The target was single-stranded DNA-binding protein from Neisseriaceae.

Target sequence: MSIQLTVRGNLGQNCELKEIKRNDGETGFVLNFSVASTRYKRQNIDGQDRYVPDGPVEWIDCEIWGRQAQNLSKVLAKGMPVVIEGEERIEFYEKDGHPVRTRRLRADNVYLNLSSGRVESVSLKPPRTPSADAPDGEIPF

Starting binder: GDLLIKVLGLVDESYETKNAEIYLFEVEMLDEEYGIGYAVAVRRGDEVTFHLAETYSEMIELAEKLVREIEEEEARQ

A model of the two together, with the target as the first chain:
Amino acid sequence: MSIQLTVRGNLGQNCELKEIKRNDGETGFVLNFSVASTRYKRQNIDGQDRYVPDGPVEWIDCEIWGRQAQNLSKVLAKGMPVVIEGEERIEFYEKDGHPVRTRRLRADNVYLNLSSGRVESVSLKPPRTPSADAPDGEIPF
Amino acid sequence: GDLLIKVLGLVDESYETKNAEIYLFEVEMLDEEYGIGYAVAVRRGDEVTFHLAETYSEMIELAEKLVREIEEEEARQ
């Protein structure tokens, strides 16, 4: 049975690329990472609309396999805004005689969300007559 | 609106400076107007910034510009 999830949030710490020797002797790669998802609500404060948290942070442990794992290990960083699509996996393991239920997401797609207010760069304007690097569209946050 | 990109593949070229690693990518943008494009990712410790380009040549020029700017900044330290 497959439950598909879409998770919007920010990367936690610990993007770990692991090399795994498979049963057929080939090398596989998996990238393990976590995503923090927070609901926000709009609230008017002193005449300005602001977004404030609306509930607790929900943490989801994710994994992605293969070439995407290798490529993403180069670019993913703590706090980065992302959208993850994948299959939910529920796992159980024993701790002090008790089953512990945890949710994992086996990612099919990882998207970087460049329009988030937490992203520090980039110009995505339509093509310009000058070169793509002018004017500089980088945005210090 | 969100601008979502998916990393399609790492380009063979990469650069590094004293404090930065620069990786080059082919990307897919989920905006119908742009489709396939290129990105330069600059990693400095725990921070990563992205810089988009429309063509391979523009990506290379952008990467070389960023390397020069970073090396100049590092030399002033």
């Amino acid at each position: 049975m497959s439950i598909q999830l879409t998770v919007r949030g920010n990367l936690g710490q610990n993007c770990e690329l692991k090399e795994i020797k498979r049963n057929d002797g080939e090398t596989g790669f998996v990238l393990n990472f976590s995503v923090a998802s927070t609901r926000y609500k709009r609230q008017n404060i002193d005449g300005q609309d602001r977004y404030v948290p609306d509930g607790p942070v929900e943490w989801i442990d994710c994994e992605i396999w293969g070439r995407q794992a290798q490529n993403l290990s180069k670019v993913l960083a703590k706090g980065m805004p992302v959208v993850i699509e994948g299959e939910e996996r529920i796992e159980f393991y024993e701790k002090d005689g008790h089953p512990v239920r945890t949710r994992r997401l086996r990612a099919d797609n990882v998207y970087l969300n460049l329009s988030s207010g937490r992203v520090e760069s980039v110009s995505l304007k339509p093509p310009r007559t000058p070169s793509a690097d002018a004017p500089d569209g980088e945005i210090p946050f | 609106g969100d601008l979502l990109i998916k990393v399609l593949g790492l380009v063979d070229e990469s650069y590094e400076t004293k404090n930065a690693e620069i990786y080059l990518f082919e990307v897919e943008m989920l905006d119908e107007e742009y489709g396939i494009g290129y990105a330069v990712a600059v990693r400095r410790g725990d921070e990563v910034t992205f810089h988009l380009a429309e063509t391979y040549s523009e990506m290379i020029e952008l990467a070389e510009k960023l390397v020069r700017e970073i090396e100049e900044e590092e030399a002033r330290q």

All structures and outcomes here were computed, not measured, with each effect judged from a predicted model of the interface.

## Variant 1

Leu3→Ser/Arg43→Glu/Val48→Trp ranked far lower than the starting design, which remained the working design. The complex could not be modelled reliably. Originally, binder Leu3 had rested against target Leu114 and Leu124, Arg43 had hydrogen-bonded to the target backbone at Lys74 and Leu76, and Val48 had touched target Met80. Serine offers little hydrophobic surface, glutamate cannot donate those bonds, and tryptophan needs much more room, so any of the three could have contributed.

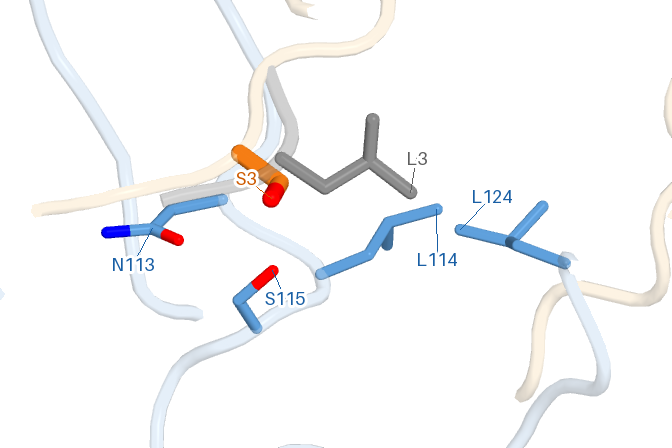
Leu3→Ser laid onto the earlier pose near target Leu114, Ser115 and Leu124, with the old side chain gray, the new one orange and target residues blue. Only one of the repeated predictions is pictured each time, with dashes for its possible hydrogen bonds; the text counts only contacts that most of the models share.

## Variant 2

With Leu4→Met, the modelled interface improved. In the binder's first strand, methionine met the same target residues as leucine: Val83, Tyr111 and Asn113. Its flexible, unbranched chain may have fitted this largely hydrophobic patch better, though the contacts alone did not explain the gain. Binder Leu52 lost touch with target Leu124. The swap entered the working design.

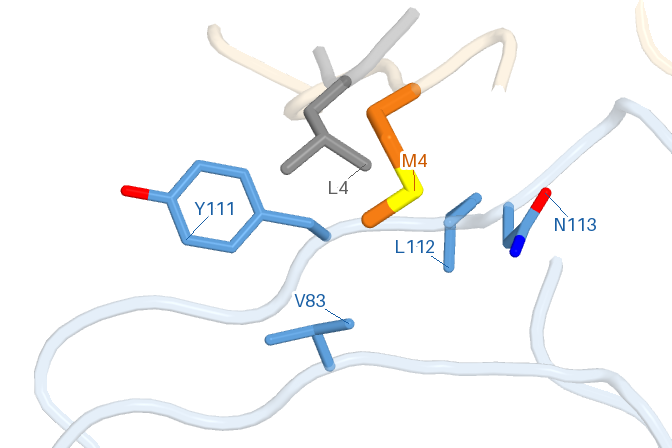
Leu4→Met with target Val83, Tyr111, Leu112 and Asn113.

## Variant 3

Glu33→Tyr left the ranking essentially unchanged. This binder loop residue traded target Pro127 for Val122 and Leu124, plausible partners for an aromatic ring, while binder Asp2 lost its salt bridge to target Arg8. The changes may have offset each other, and the swap was not kept.

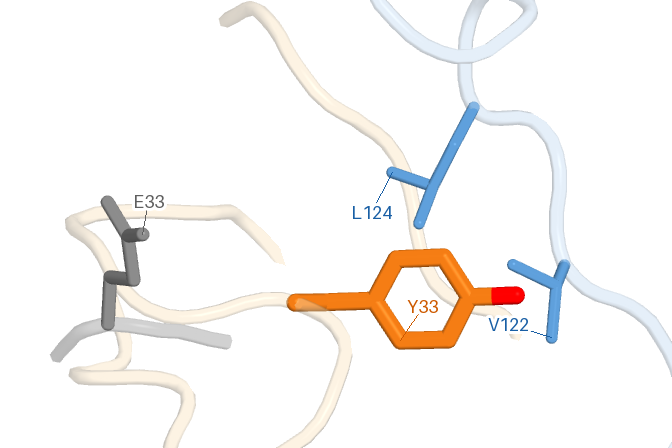
Glu33→Tyr near target Val122 and Leu124, with the old binder laid onto the new pose.

## Variant 4

Lys6→Arg/Leu10→Gln/Glu33→Arg was expected to be a stronger binder. In the first strand, Arg6 lay against target Asn109 and Tyr111, giving up lysine's hydrogen bond to Asn109. Leu10 had only grazed target Asn71, whereas the glutamine amide hydrogen-bonded to target Lys74. Arg33 touched target Pro127, as glutamate had.

Nearby, binder Val7 left target Leu72 for Asn71 and gained a backbone hydrogen bond to Gln68, and binder Phe25 reached target Lys74. A better fit along this target helix may have explained the gain, but no single swap could be credited. All three joined Met4 in the working design.

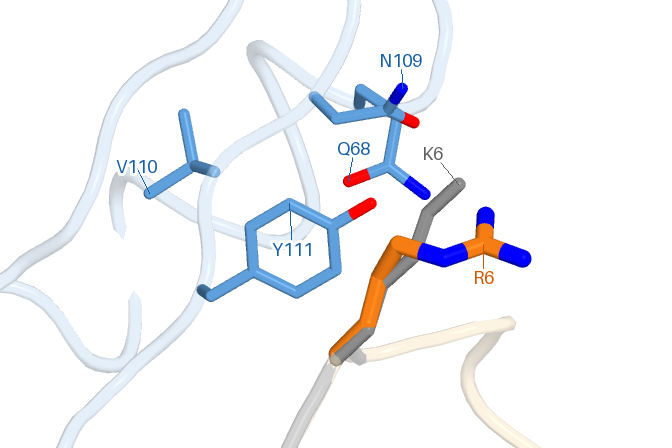
Lys6→Arg with target Gln68, Asn109, Val110 and Tyr111.

## Variant 5

The modelled interface deteriorated with Leu3→Ile/Ile5→Val/Tyr23→Trp. Ile3 kept its backbone pairing with target Leu114 but lost the packing there and the bond to Ser115. Val5 still met target Leu112 and Leu114, and Trp23 still met Lys74. The binder shifted, and its Phe50 lost a backbone bond to target Arg118. Even conservative hydrophobic swaps seemed able to disturb the fit, and none was kept.

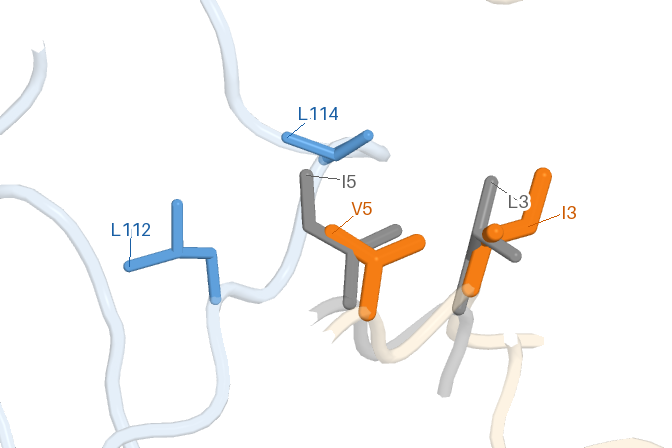
Leu3→Ile and Ile5→Val near target Leu112 and Leu114, with the old binder laid onto the new pose.

## Variant 6

Asp2→Gln/Leu3→Phe/Arg33→Gly ranked about level with the working design and was set aside. Neutral Gln2 lost the salt bridge to target Arg8 but kept a hydrogen bond to Asn113. Phe3 retained the backbone pairing with target Leu114 while its ring reached Val122 and Leu124, and Gly33 lost target Pro127. The larger hydrophobic group at position 3 may have compensated, or the lost contacts may have mattered little.

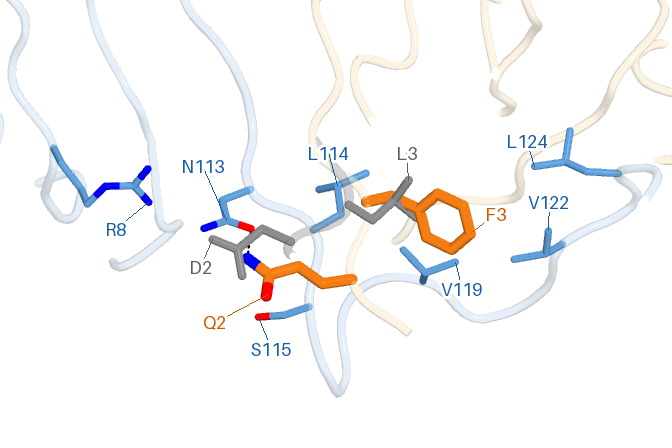
Leu3→Phe and Asp2→Gln with target Arg8, Asn113, Leu114, Val122 and Leu124.

## Variant 7

Arg6→Leu/Leu30→Glu/Arg43→His was expected to be a much weaker binder and was dropped. Leu6 still touched target Asn109 and Tyr111, but Glu30 lost leucine's hydrophobic contact with Tyr111. His43, shorter than arginine, met target Met80 instead of bonding to the backbone of Lys74 and Leu76. The pose moved, and binder Asp2 and Met4 left target Asn113. As in variant 1, a steep fall accompanied the loss of Arg43, suggesting a role for it without isolating one.

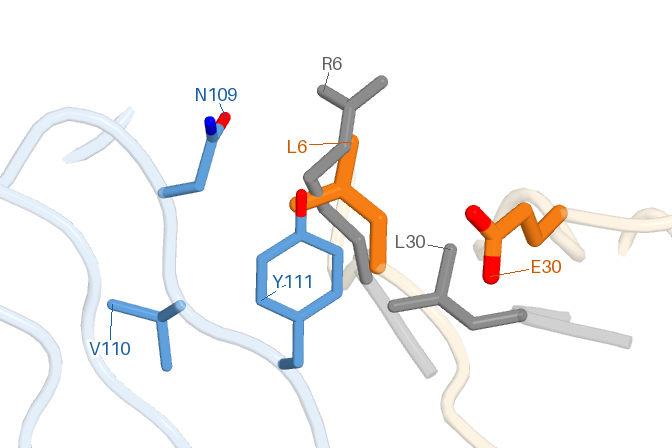
Arg6→Leu and Leu30→Glu near target Asn109, Val110 and Tyr111.

## Variant 8

Asp2→Glu/Arg33→Glu/Glu54→Arg made no appreciable difference to the ranking. Glu2 preserved the salt bridge to target Arg8 and the hydrogen bond to Asn113. In the binder's loops, Glu33 lost target Pro127, and Arg54 lost Leu124 and Lys125. These contacts with the target's tail appeared dispensable. The working design stayed as it was.

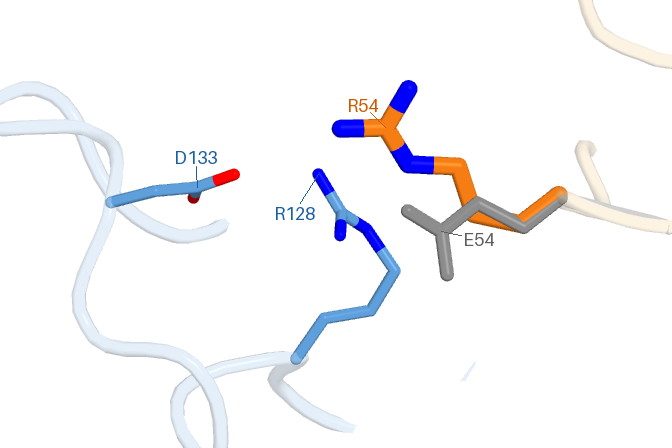
Glu54→Arg near target Arg128 and Asp133, with the old binder laid onto the new pose.

## Variant 9

For Asp2→Glu/Arg33→Ser/Glu54→Arg, the modelled interface was again about as good as the working design's. Glu2 bonded to target Arg8 and Asn113, while neither Ser33 nor Arg54 held a lasting contact. Only position 33 differed from the previous variant, so its charge seemed unimportant. Nothing was carried forward.

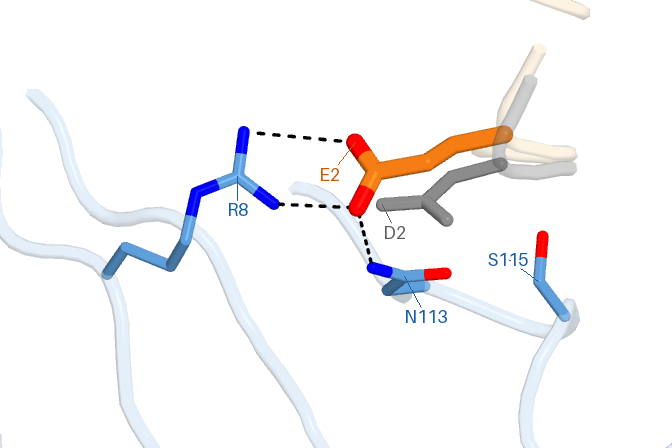
Asp2→Glu with target Arg8, Asn113 and Ser115.

## Variant 10

On its own, Asp2→Glu neither raised nor lowered the rank noticeably. The longer acid kept both polar links to target Arg8 and Asn113 and also touched target Phe141. Either carboxylate apparently suited the site, and aspartate stayed.

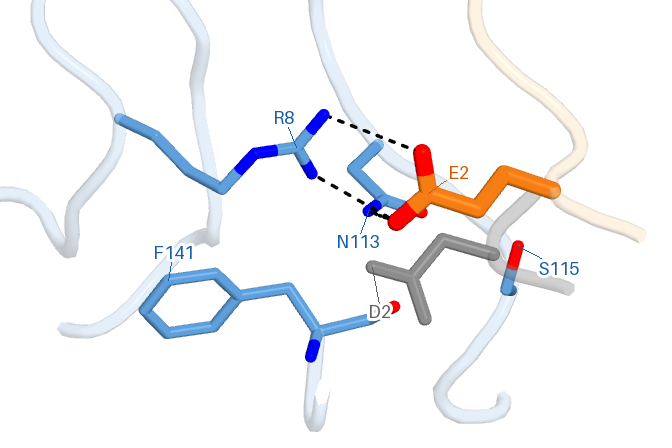
Asp2→Glu with target Arg8, Asn113, Ser115 and Phe141.

## Variant 11

Ile5→Phe/Phe25→Ile/Asp46→Ser ranked far lower and was discarded. Phe5 still touched target Leu114 but lost both packing and backbone pairing with Leu112. In the binder's second strand, Ile25 lost the ring's contacts with target Asn71, Lys74 and Val75. Ser46 gave up only a glancing contact with target Ala77. The binder shifted, perhaps because of extra bulk at position 5, reduced reach at position 25, or both.

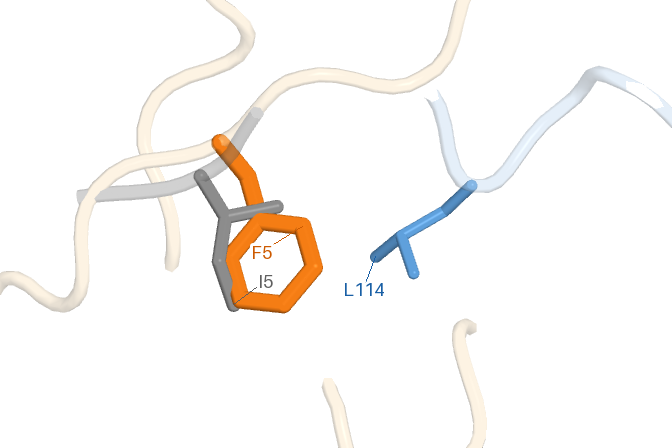
Ile5→Phe near target Leu114, with the old binder laid onto the new pose.

## Variant 12

Met29→Pro was expected to bind about as well as the working design. Methionine, in the binder's second strand, had only brushed target Leu124, and proline made no persistent contact. Proline often disrupts strands, yet it was tolerated here, even though binder Asp2 lost target Asn113. The swap was not adopted.

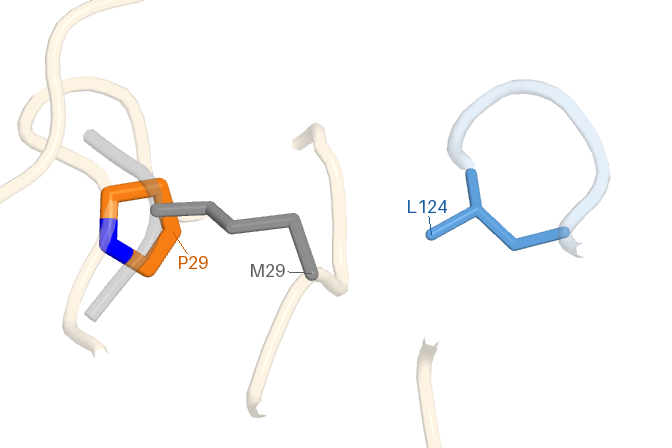
Met29→Pro near target Leu124.

## Variant 13

The ranking held steady with Thr49→Lys/Glu54→Ala/Glu58→Pro. In the binder's fourth strand, Lys49 kept threonine's contact with target Glu120 and reached further, to Arg118 and the backbone of Gly117. Ala54 lost target Lys125 but paired with the backbone of Ser123, while Pro58, in the binder's helix, lost a marginal contact with Ser123. Binder Leu52 also left target Leu114. The new hydrogen bonds brought no net gain, and the swaps were not kept.

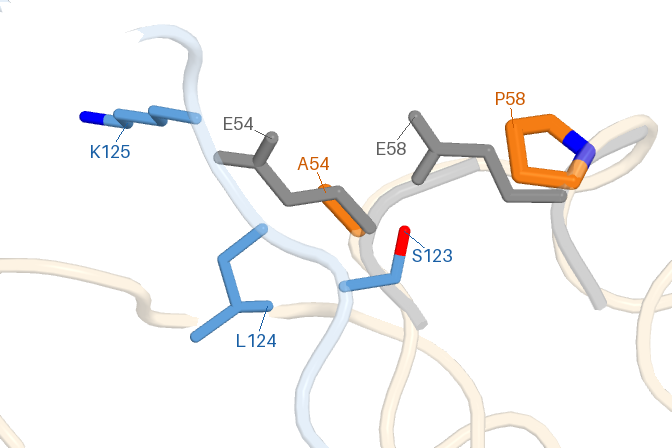
Glu54→Ala and Glu58→Pro near target Ser123, Leu124 and Lys125.

## Variant 14

Glu54→Ala alone left the modelled interface about as good as before. Glutamate had lain against target Leu124 and Lys125, whereas alanine only skimmed them, and binder Leu52 again lost target Leu114. Together with the arginine variants, this suggested that position 54 needed no particular charge. Glutamate was retained.

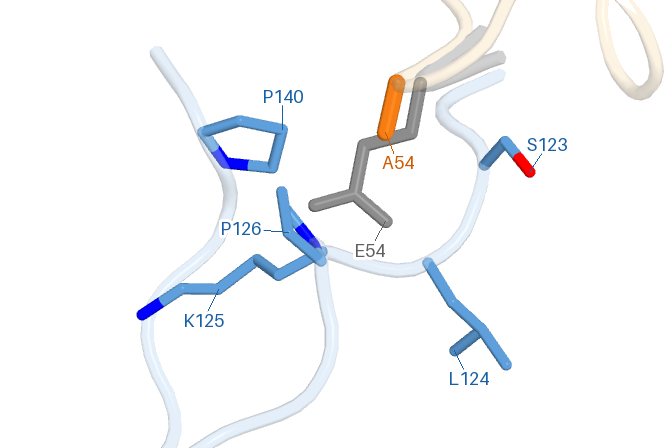
Glu54→Ala near target Ser123, Leu124, Lys125 and Pro126.

## Variant 15

Leu3→Ala/Phe25→Leu/Phe50→Gln ranked far below the working design, which was retained. No dependable pose emerged. Binder Leu3 had covered target Leu114, and Phe25 had lain against the helix bearing Val75. Phe50, in the fourth strand, had sat among target Val75, Met80, Leu112 and Leu114 while its backbone paired with Arg118 and Glu120. Each swap removed nonpolar surface, which probably undermined this hydrophobic cluster.

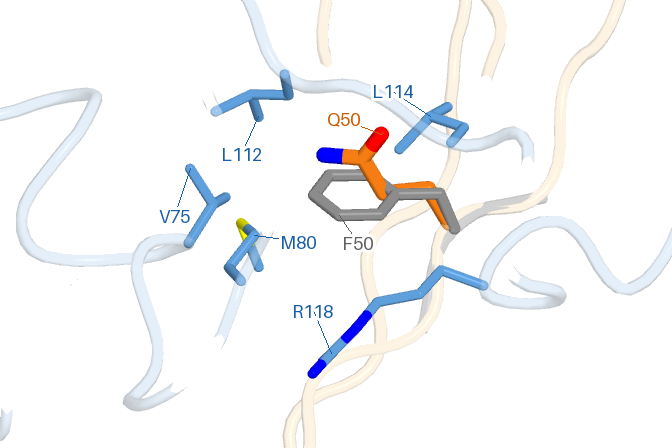
Phe50→Gln laid onto the earlier pose near target Val75, Met80, Leu112 and Leu114.

## Variant 16

With Gly37→Arg, the rank hardly moved. Neither residue at this site in the binder's third strand held a steady target contact, so the added charge apparently had no partner. Small changes elsewhere, including a backbone bond from binder Arg33 to target Arg128, brought no net benefit. Glycine stayed.

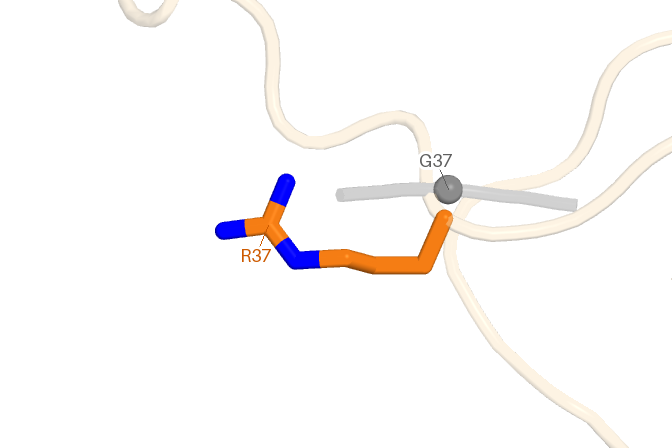
Gly37→Arg, with no target residue close enough to be drawn.

## Variant 17

The modelled interface deteriorated sharply with Asp2→Phe/Leu8→Tyr/Phe50→Met, and the swaps were dropped. Phe2 could not bond to target Arg8 or Asn113, and binder Tyr8, like leucine, only grazed target Gln68 and Asn71. Met50 kept target Val75 but lost Met80, Leu112, Leu114 and the backbone pairing with Arg118 and Glu120. Binder Leu52 also lost its backbone bonds to target Ser121 and Ser123. The phenyl ring may have anchored this strand pairing, although its swap was never tested alone.

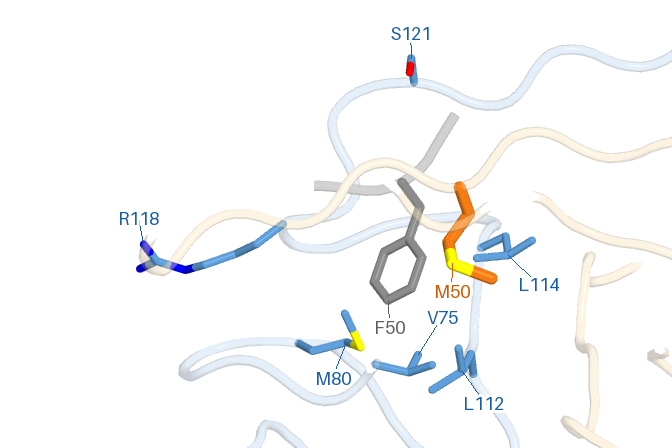
Phe50→Met with target Val75, Met80, Leu112, Leu114, Arg118 and Ser121.

## The best design

The best design was variant 4, carrying Leu4→Met/Lys6→Arg/Leu10→Gln/Glu33→Arg. It ranked far higher than the start, and its interface was predicted with confidence.

Final binder: GDLMIRVLGQVDESYETKNAEIYLFEVEMLDERYGIGYAVAVRRGDEVTFHLAETYSEMIELAEKLVREIEEEEARQ

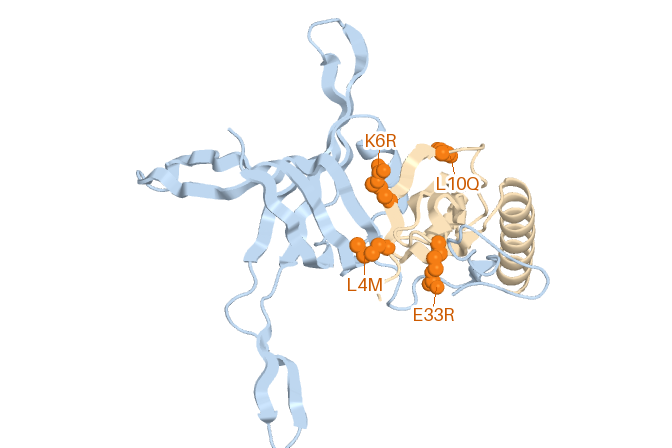
The final complex, with the target pale blue, the binder pale orange and side chains that differ from the start shown as orange spheres.

## What the target wants

The predictions favored a binder that paired backbones with two target segments: binder Leu3 and Ile5 with target Leu114 and Leu112, and binder Phe50 and Leu52 with the stretch from Arg118 to Ser123. Hydrophobic side chains accompanied this pairing, with leucine or possibly phenylalanine at binder position 3, isoleucine at 5, and phenylalanine at 25 and 50 around target Val75. Methionine at 4, against target Val83 and Tyr111, was the only gain traced to a single swap.

Among polar binder residues, the predictions favored keeping Arg43 against the target backbone at Lys74 and Leu76, and Arg6 and Gln10 arrived together in a higher-ranked variant. Position 2 accepted aspartate, glutamate or glutamine beside target Asn113. Positions 29, 33, 37 and 54 tolerated change without rewarding it.

The changes to avoid, on these predictions, were shrinking Leu3, enlarging Ile5, replacing the ring at 25 or 50, removing Arg43, and putting a charge on position 30 beside target Tyr111. Each was tried only alongside other swaps, so the individual costs remained uncertain.